# Designing a minibinder against an SDR family oxidoreductase

The target was an SDR family NAD(P)-dependent oxidoreductase from Bacteroidota.

Target sequence: MKKKVIITGGGNGIGYEIAKEFLNMGHYVLAISRDVSKLLKLKNHPFGICIPLEMDLTKKYSYKKIEKILWKWMFVDILINNAGFLVKKNFDKLKDQDIYYSYEVNIFVPIKMIQLVKPYMGKNSHIVNIGSMGGIPNTKKFSGLSVYSSSKAALSNLTEVLAEEFKEEKNEPRVNCLALGAVQSKMLKKAFPCLYNSSISSKKMAKCIYSFSIEGNTFFNGKTIPISSSTN

Starting minibinder: MRIKIREKALGGDTSAEARELAREAAEAIAEAIRDEPDSRARHEKMAAVVEQFERENPGYEFYGLVTTDDDGDLVLEIAAERR

Predicted complex (target, then binder):
């Protein structure tokens, strides 16, 4: 079944690999990024359909472009909130723009995207928020990541609240968070064996995110699920 | 379950012809989805009607949204726009 998929931050890194995985499996992908140069190579994809959309999601007026595409699509199966911004600075060296921009990209944009896209989603649709292990309470924290980790904690909590709120509605999507980082668990191994290894390349991580996006909402709703990622 | 039809302008001005076409498409979509309880299947039926209207009216594009309101009724918003 071909699915209609929106990926934020799809122009590079893990987001680009996720977009490629969906296209390789024959899906329709709206890939949103500030730089779409790599995505342009995917417009003539043999199996899927790539719609690269160049925009800055922190700019208020950019959402009209997305809305027009949504009206034409009429339905969205999967929203992946993958766009992210990481600043590593000692707390005393943080500037206001580091704080504001980190929260804008990592939590305000996901909120706005969910508000915009949810009217086009249904009972089997899936919202997947790309979080961080540093956003999970009582996990190991790293010096210099205060605004990044706290913004990702907000995203994990938002996931829980929206999943609860949406299940009171008919035809609501499910909402889950994937916390990237190295933590293996029996639950993760049993449900998604490909996510067990704590050292996973960006391409392998993208395959795991793909599999979770397609089927994970069968098993999970409102969960923050740790997965490992390759640091190399 | 009721189906409510609401006219929605997409962007700038909409001619009387475009509004009439949108109304006609909305009525056809409402008929097609009347007894369809599954949101994905309603979308597929709506898309099929839109495709037919675009074939019959090549100077126009059609856009749509179907949602469920607080009362559990379907709300259908269809627009037509000159290409």
């Amino acid at each position: 079944m071909k699915k209609k998929v929106i990926i934020t931050g799809g122009g590079n890194g893990i987001g680009y690999e996720i977009a490629k995985e969906f296209l390789n499996m024959g899906h329709y992908v709206l890939a949103i990024s500030r730089d779409v140069s790599k995505l342009l190579k995917l417009k003539n994809h043999p199996f899927g359909i790539c719609i690269p959309l160049e925009m800055d999601l922190t700019k208020k007026y950019s959402y009209k472009k997305i809305e027009k595409i949504l009206w034409k699509w009429m339905f969205v199966d999967i929203l992946i909130n993958n766009a992210g911004f990481l600043v590593k600075k000692n707390f005393d060296k943080l500037k206001d723009q580091d704080i504001y921009y980190s929260y804008e990209v990592n939590i305000f944009v996901p909120i706005k995207m969910i508000q915009l896209v949810k009217p086009y989603m249904g009972k089997n649709s899936h919202i997947v928020n790309i979080g961080s292990m540093g956003g999970i309470p009582n996990t190991k924290k790293f010096s210099g990541l205060s605004v990044y980790s706290s913004s990702k904690a907000a995203l994990s909590n938002l996931t829980e609240v929206l999943a609860e709120e949406f299940k009171e509605e008919k035809n609501e999507p499910r909402v889950n968070c994937l916390a990237l980082g190295a933590v293996q668990s029996k639950m993760l191994k049993k449900a998604f064996p490909c996510l067990y290894n704590s050292s996973i390349s960006s391409k392998k991580m993208a395959k795991c995110i793909y599999s979770f996006s397609i089927e994970g909402n069968t098993f999970f709703n409102g969960k923050t699920i740790p997965i490992s990622s390759s640091t190399n | 379950m009721r189906i409510k039809i609401r006219e929605k302008a997409l962007g700038g001005d909409t001619s009387a012809e475009a509004r009439e076409l949108a109304r006609e498409a909305a009525e056809a979509i409402a008929e097609a989805i009347r007894d369809e309880p599954d949101s994905r299947a309603r979308h597929e039926k709506m898309a099929a009607v839109v495709e037919q209207f675009e074939r019959e009216n090549p100077g126009y594009e059609f856009y749509g949204l179907v949602t469920t309101d607080d009362d559990g009724d379907l709300v259908l918003e269809i627009a037509a726009e000159r290409r």

Every structure and every effect on binding described here came from a model that predicts complexes and scores their interfaces, and none was measured.

1. With R40N, A47I and L65K, the binder was predicted to bind better than the starting design. On binder helix 2, R40 had formed a salt bridge with target D77 and a hydrogen bond to the backbone of target K2. The shorter N40 stayed against target F75 but hydrogen-bonded to the backbone of target K123 and N124, a loop well suited to a small amide. I47 reached target M74, where alanine had made no steady contact. On binder strand 2, K65 lay against target W71 and Y120, whereas leucine had met P119 and Y120. The gain could not be assigned to one mutation, and all three were kept as the working design.

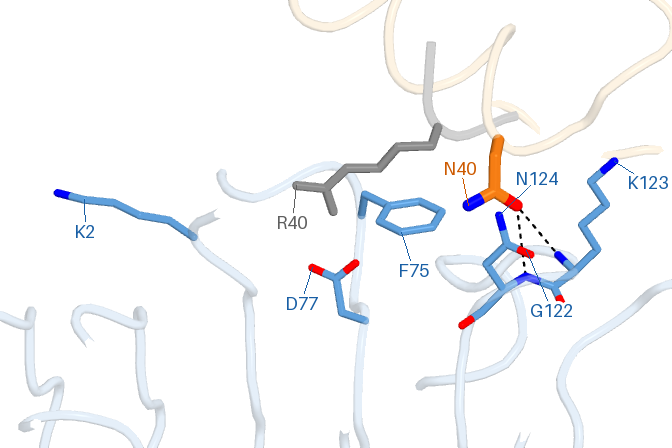
R40N, with the old side chain in gray, the new one in orange, and target K2, F75, D77, G122, K123 and N124 in blue. Only one of the repeated predictions is pictured each time, with dashes for its possible hydrogen bonds; a bond that most other predictions lack is treated as absent in the text.

2. Y63L, T67V and E77I together decreased predicted affinity sharply. On strand 2, L63 still met target W71 and K72, but V67 only grazed target P119. I77, on strand 3, gained contact with W71, while binder A79 lost that ring and binder I47 lost target M74. The added hydrophobic contact may have come at the expense of the surrounding fit.

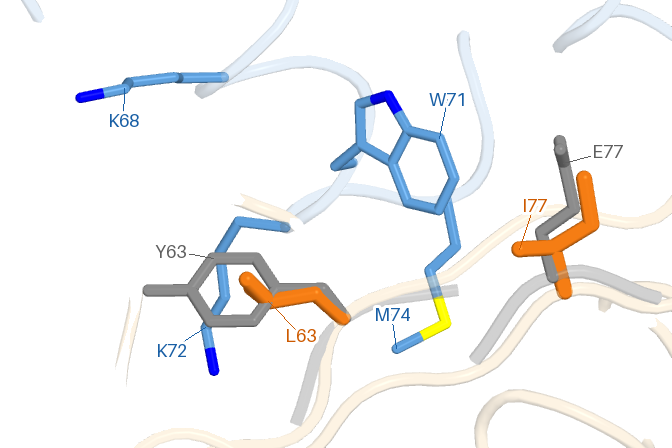
Y63L and E77I beside target K68, W71, K72 and M74.

3. The mutant carrying N40H, E61W and E81W was far inferior by the score. It replaced the amide that bonded to the target backbone and put bulky rings where glutamates had lightly touched target K72 and K68. Either the added bulk or the lost charge could have hurt, but the model could not place the binder reliably, so the new contacts were unknown.

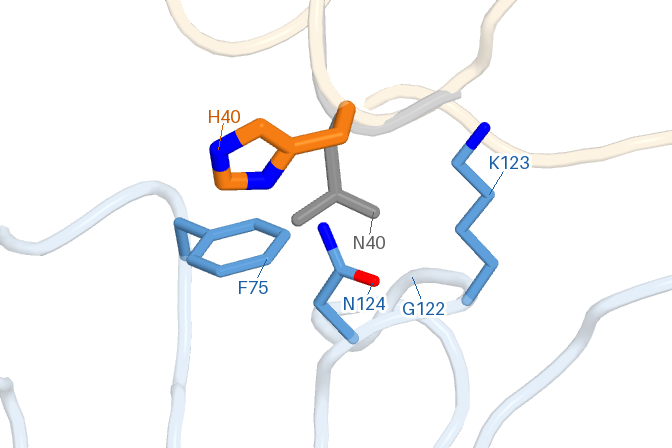
N40H near target F75, G122, K123 and N124, with the mutant laid onto the earlier design's pose.

4. Combining N40H with E61M and V66I gave a binder predicted to bind worse. H40 kept target F75 but lost the hydrogen bonds to the backbone of target K123 and N124. M61 and I66 remained as marginal to the interface as the residues they replaced, and binder T67 lost target P119. The missing hydrogen bonds were a plausible cause, although N40H was not tested alone.

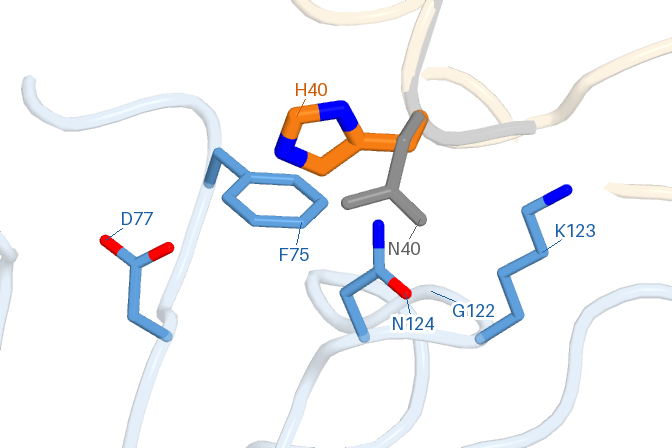
N40H with target F75, D77, G122, K123 and N124.

5. K8F, in a binder loop, decreased predicted affinity. Phenylalanine rested on target W71 just as lysine had. Nearby, binder E77 gained contact with that tryptophan and binder A79 lost it. The aromatic ring thus seemed to rearrange the packing around W71 without improving it.

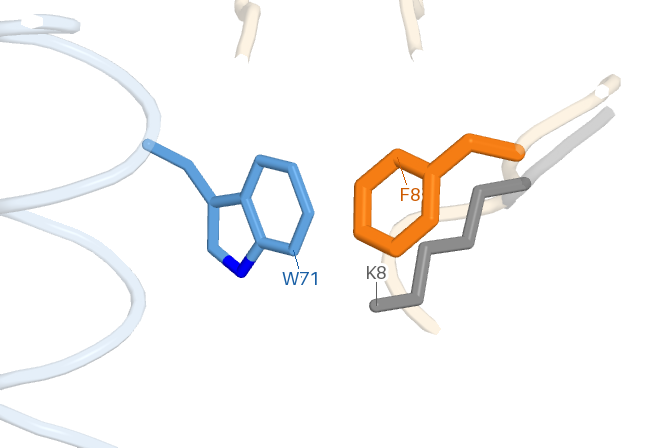
K8F next to target W71.

6. With N40R, H43R and K65V, the binder was predicted to bind much worse, and no dependable binding mode emerged. In the working design, N40 and H43 had both met target F75, and K65 had stretched along target W71 and Y120. Two arginines a helical turn apart may have crowded the F75 region, and valine may have lacked the necessary reach.

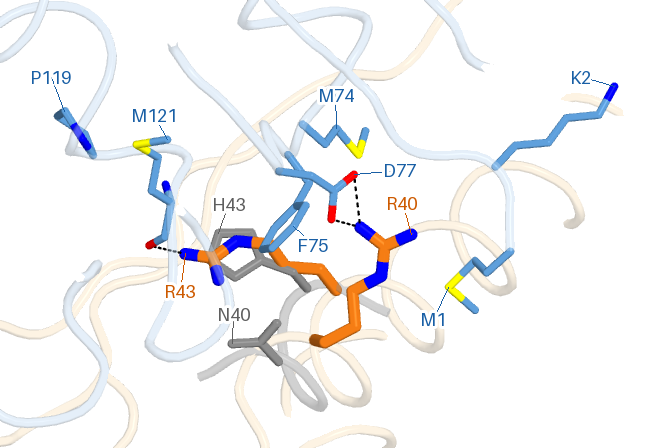
N40R and H43R with target M1, K2, M74, F75, D77, P119 and M121.

7. Predicted affinity fell steeply with E27A, F53Y and K65P, and the binder's placement became uncertain. Of the original residues, only K65 had made steady contact with the target. Proline lacks a backbone NH and fits poorly within a β-strand, so distortion of strand 2 was a reasonable suspicion, though the other mutations could also have affected the fold.

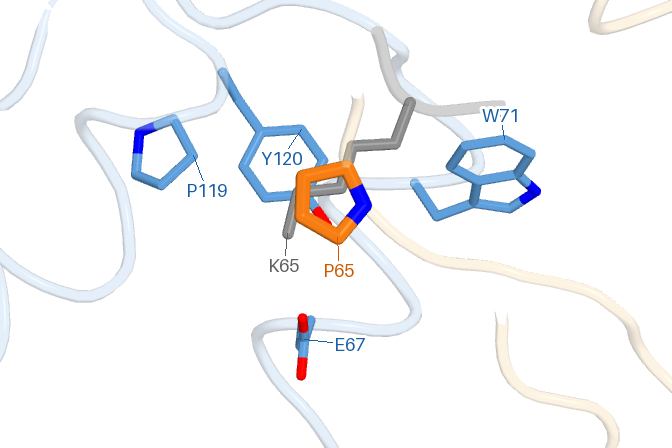
K65P near target E67, W71, P119 and Y120.

8. I47T on its own was inferior by the score. Isoleucine had pressed against target M74, whereas the smaller, polar threonine hardly reached it, and binder A79 also lost target W71. This suggested that the methionine was best met by a sizeable hydrophobic side chain at binder position 47.

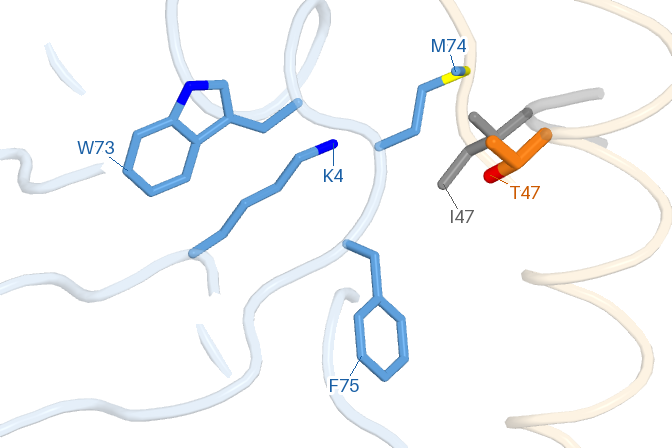
I47T with target K4, W73, M74 and F75.

9. H43K increased predicted affinity and entered the working design. From helix 2, histidine had contacted target F75, and lysine extended to target Y120 as well, probably because its long, flexible chain could lie along aromatic surfaces. Binder N40 shifted its packing from F75 to target K123 and lost its bond to the backbone of target N124. A salt bridge between binder D38 and target K123 also disappeared, so the gain came despite some lost polar contacts.

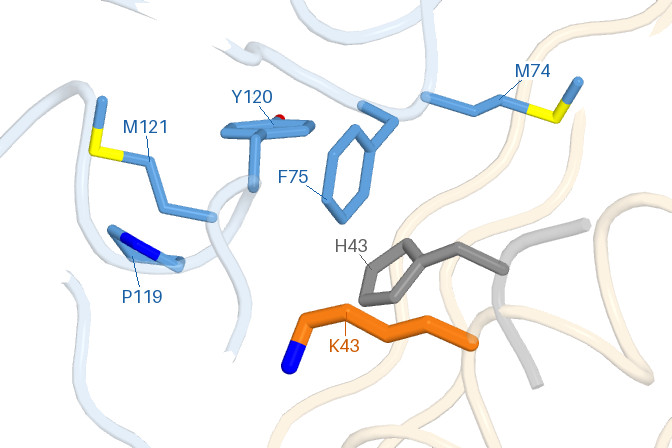
H43K among target M74, F75, P119, Y120 and M121.

10. The mutant with L10F, F62R and K65A was predicted to bind far worse. Binder L10 had rested on target W71, and F62 had only brushed target K72. K65 by now formed a salt bridge with target E67 and lay against target P119 and Y120. Alanine could supply neither its charge nor its reach, but without a trustworthy model of the complex the cause remained open.

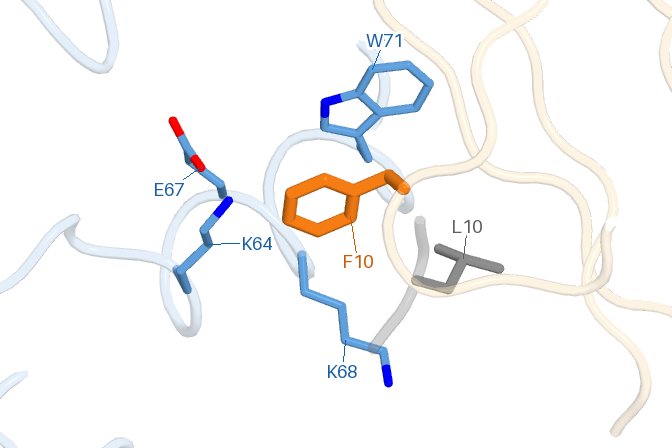
L10F beside target K64, E67, K68 and W71.

11. E27A, K43R and K65L decreased predicted affinity. Position 27, on helix 1, stayed out of steady contact. R43 kept target F75 and exchanged contact with target Y120 for a hydrogen bond to the backbone of target M121. L65 preserved the packing against target P119 and Y120 but could not pair with target E67. Either interface change might have contributed.

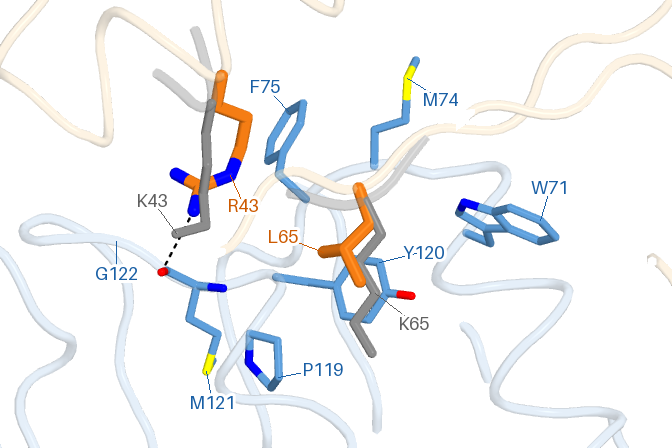
K43R and K65L with target W71, M74, F75, P119, Y120, M121 and G122.

12. N40R alone, a return to the starting residue, was far inferior by the score. Arginine regained target F75 and the salt bridge with target D77, but gave up target G122 and K123, including the backbone hydrogen bond. Binder K65 also lost target P119. This mutant isolated position 40, and suggested that a short amide fitted against the target loop was worth more than a long side chain reaching for an opposite charge.

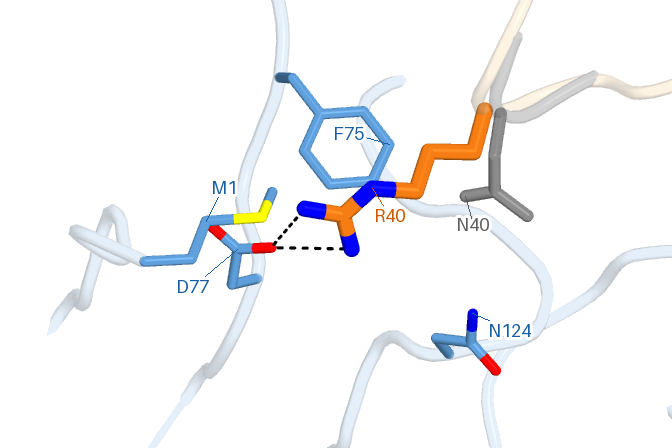
N40R near target M1, F75, D77 and N124, with the old binder laid onto the new pose.

13. With E20R, I29V and K45R, the binder was superior by the score and became the working design. Positions 20 and 29 on helix 1 and position 45 on helix 2 had no steady target contact before or after, and binder K43 lost its contact with target Y120. The contacts did not explain the gain.

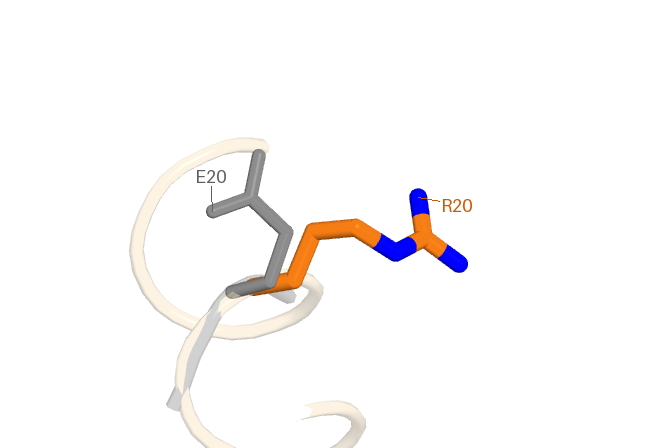
E20R, with no target residue close enough to be drawn.

14. K43G, I47L and Y63F greatly decreased predicted affinity, and the model found no convincing placement. K43 had touched target F75 and hydrogen-bonded to the backbone of target M121, so glycine removed an interface side chain and may also have loosened helix 2. The other mutations altered the branching next to target M74 and removed the hydroxyl from the ring facing target K68, W71 and K72. Their effects could not be separated.

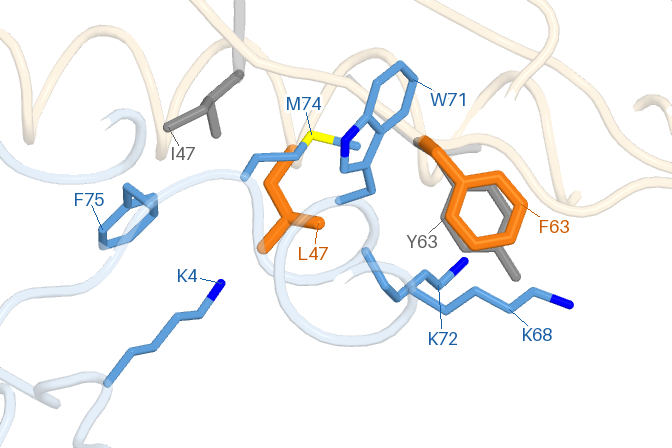
Y63F and I47L with target K4, K68, W71, K72, M74 and F75.

15. The G64V mutant was predicted to bind much worse and could not be positioned with confidence. On strand 2, G64 had formed a backbone-to-backbone hydrogen bond with target W71. Such a bond requires the main chains to approach closely, which probably left no room for a branched side chain.

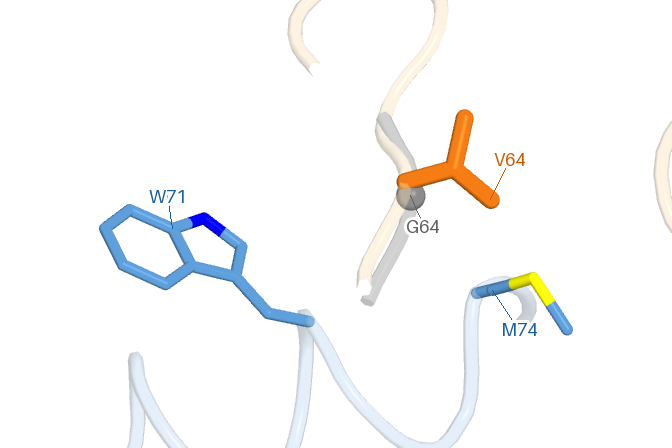
G64V beside target W71 and M74.

16. M46V, on helix 2, caused a large drop in predicted affinity. Valine kept target M74 and added target F75. Salt bridges appeared from binder D38 to target K123 and from binder K43 to target D77, along with a hydrogen bond from binder N40 to target N124. However, N40 and K43 lost their bonds to the target backbone at K123 and M121. The shorter side chain may have reseated the helix in a way that the new contacts could not repay.

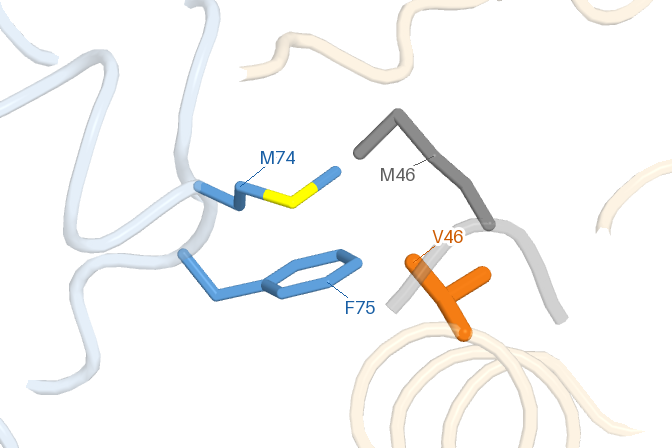
M46V next to target M74 and F75.

17. Y63E was far inferior by the score, and the modelled complex was unreliable. The tyrosine had lain against K68, W71 and K72 on the target helix. Although glutamate could in principle pair with either lysine, the result suggested that this site depended on a broad ring covering the tryptophan and the lysines' hydrocarbon stems.

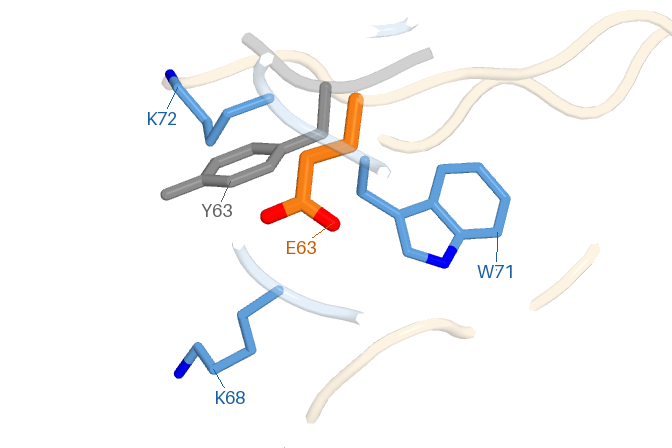
Y63E with target K68, W71 and K72.

18. N40R, I47A and K65L, which reversed the mutations of mutant 1, gave a binder predicted to bind far worse. R40 left target K123 for target F75 and D77, A47 scarcely reached target M74, and L65 kept target P119 and Y120. Hydrogen bonds from binder K43 to target M121 and from binder E77 to target W71 were also lost. The outcome agreed with the single mutations at positions 40 and 47.

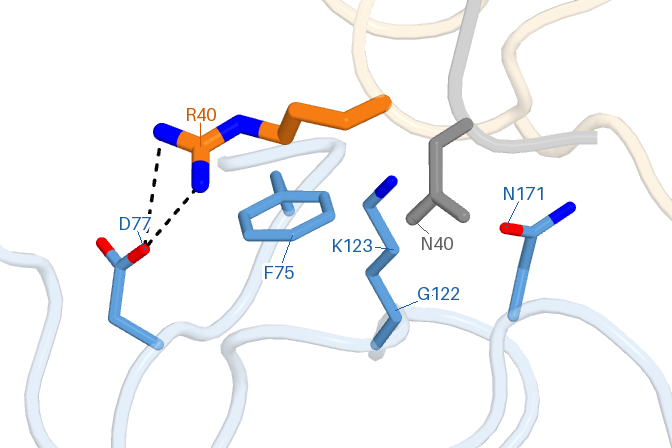
N40R among target F75, D77, G122, K123 and N171.

The best design overall was mutant 13, which differed from the start by E20R, I29V, R40N, H43K, K45R, A47I and L65K. It was predicted to bind far better than the starting design, and its interface was modelled with confidence.

Final minibinder: MRIKIREKALGGDTSAEARRLAREAAEAVAEAIRDEPDSNARKERMIAVVEQFERENPGYEFYGKVTTDDDGDLVLEIAAERR

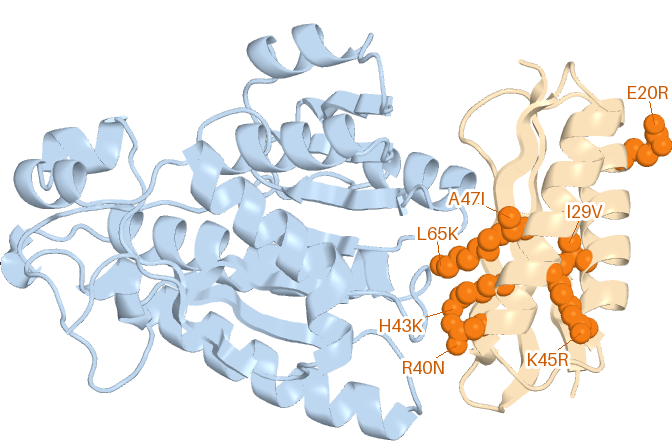
The whole final complex, with the target in pale blue, the binder in pale orange and the side chains that differ from the start as orange spheres.

The predictions favored a binder that enclosed target W71 and M74. Binder K8, L10, Y63 and A79 surrounded the tryptophan, while G64 and E77 hydrogen-bonded to it. Tyrosine at 63 and glycine at 64 were preferred to the alternatives tried. The methionine called for hydrophobic partners on helix 2, namely M46, I47 and V50, with smaller residues disfavored at 46 and 47. Around this core, binder K8, E54 and E81 paired with target E67, K72 and K68, respectively.

Along the target loop from P119 to K123, the predictions favored a small amide at binder position 40 and lysine at 43, both bonding to the target backbone. Lysine at 65 covered target P119 and Y120, though its contribution was never isolated. The predictions argued most clearly against arginine at 40, valine at 46 or 64 and glutamate at 63, and less strongly against phenylalanine at 8 and threonine at 47. They favored keeping the close fit to the target loop over trading it for additional salt bridges.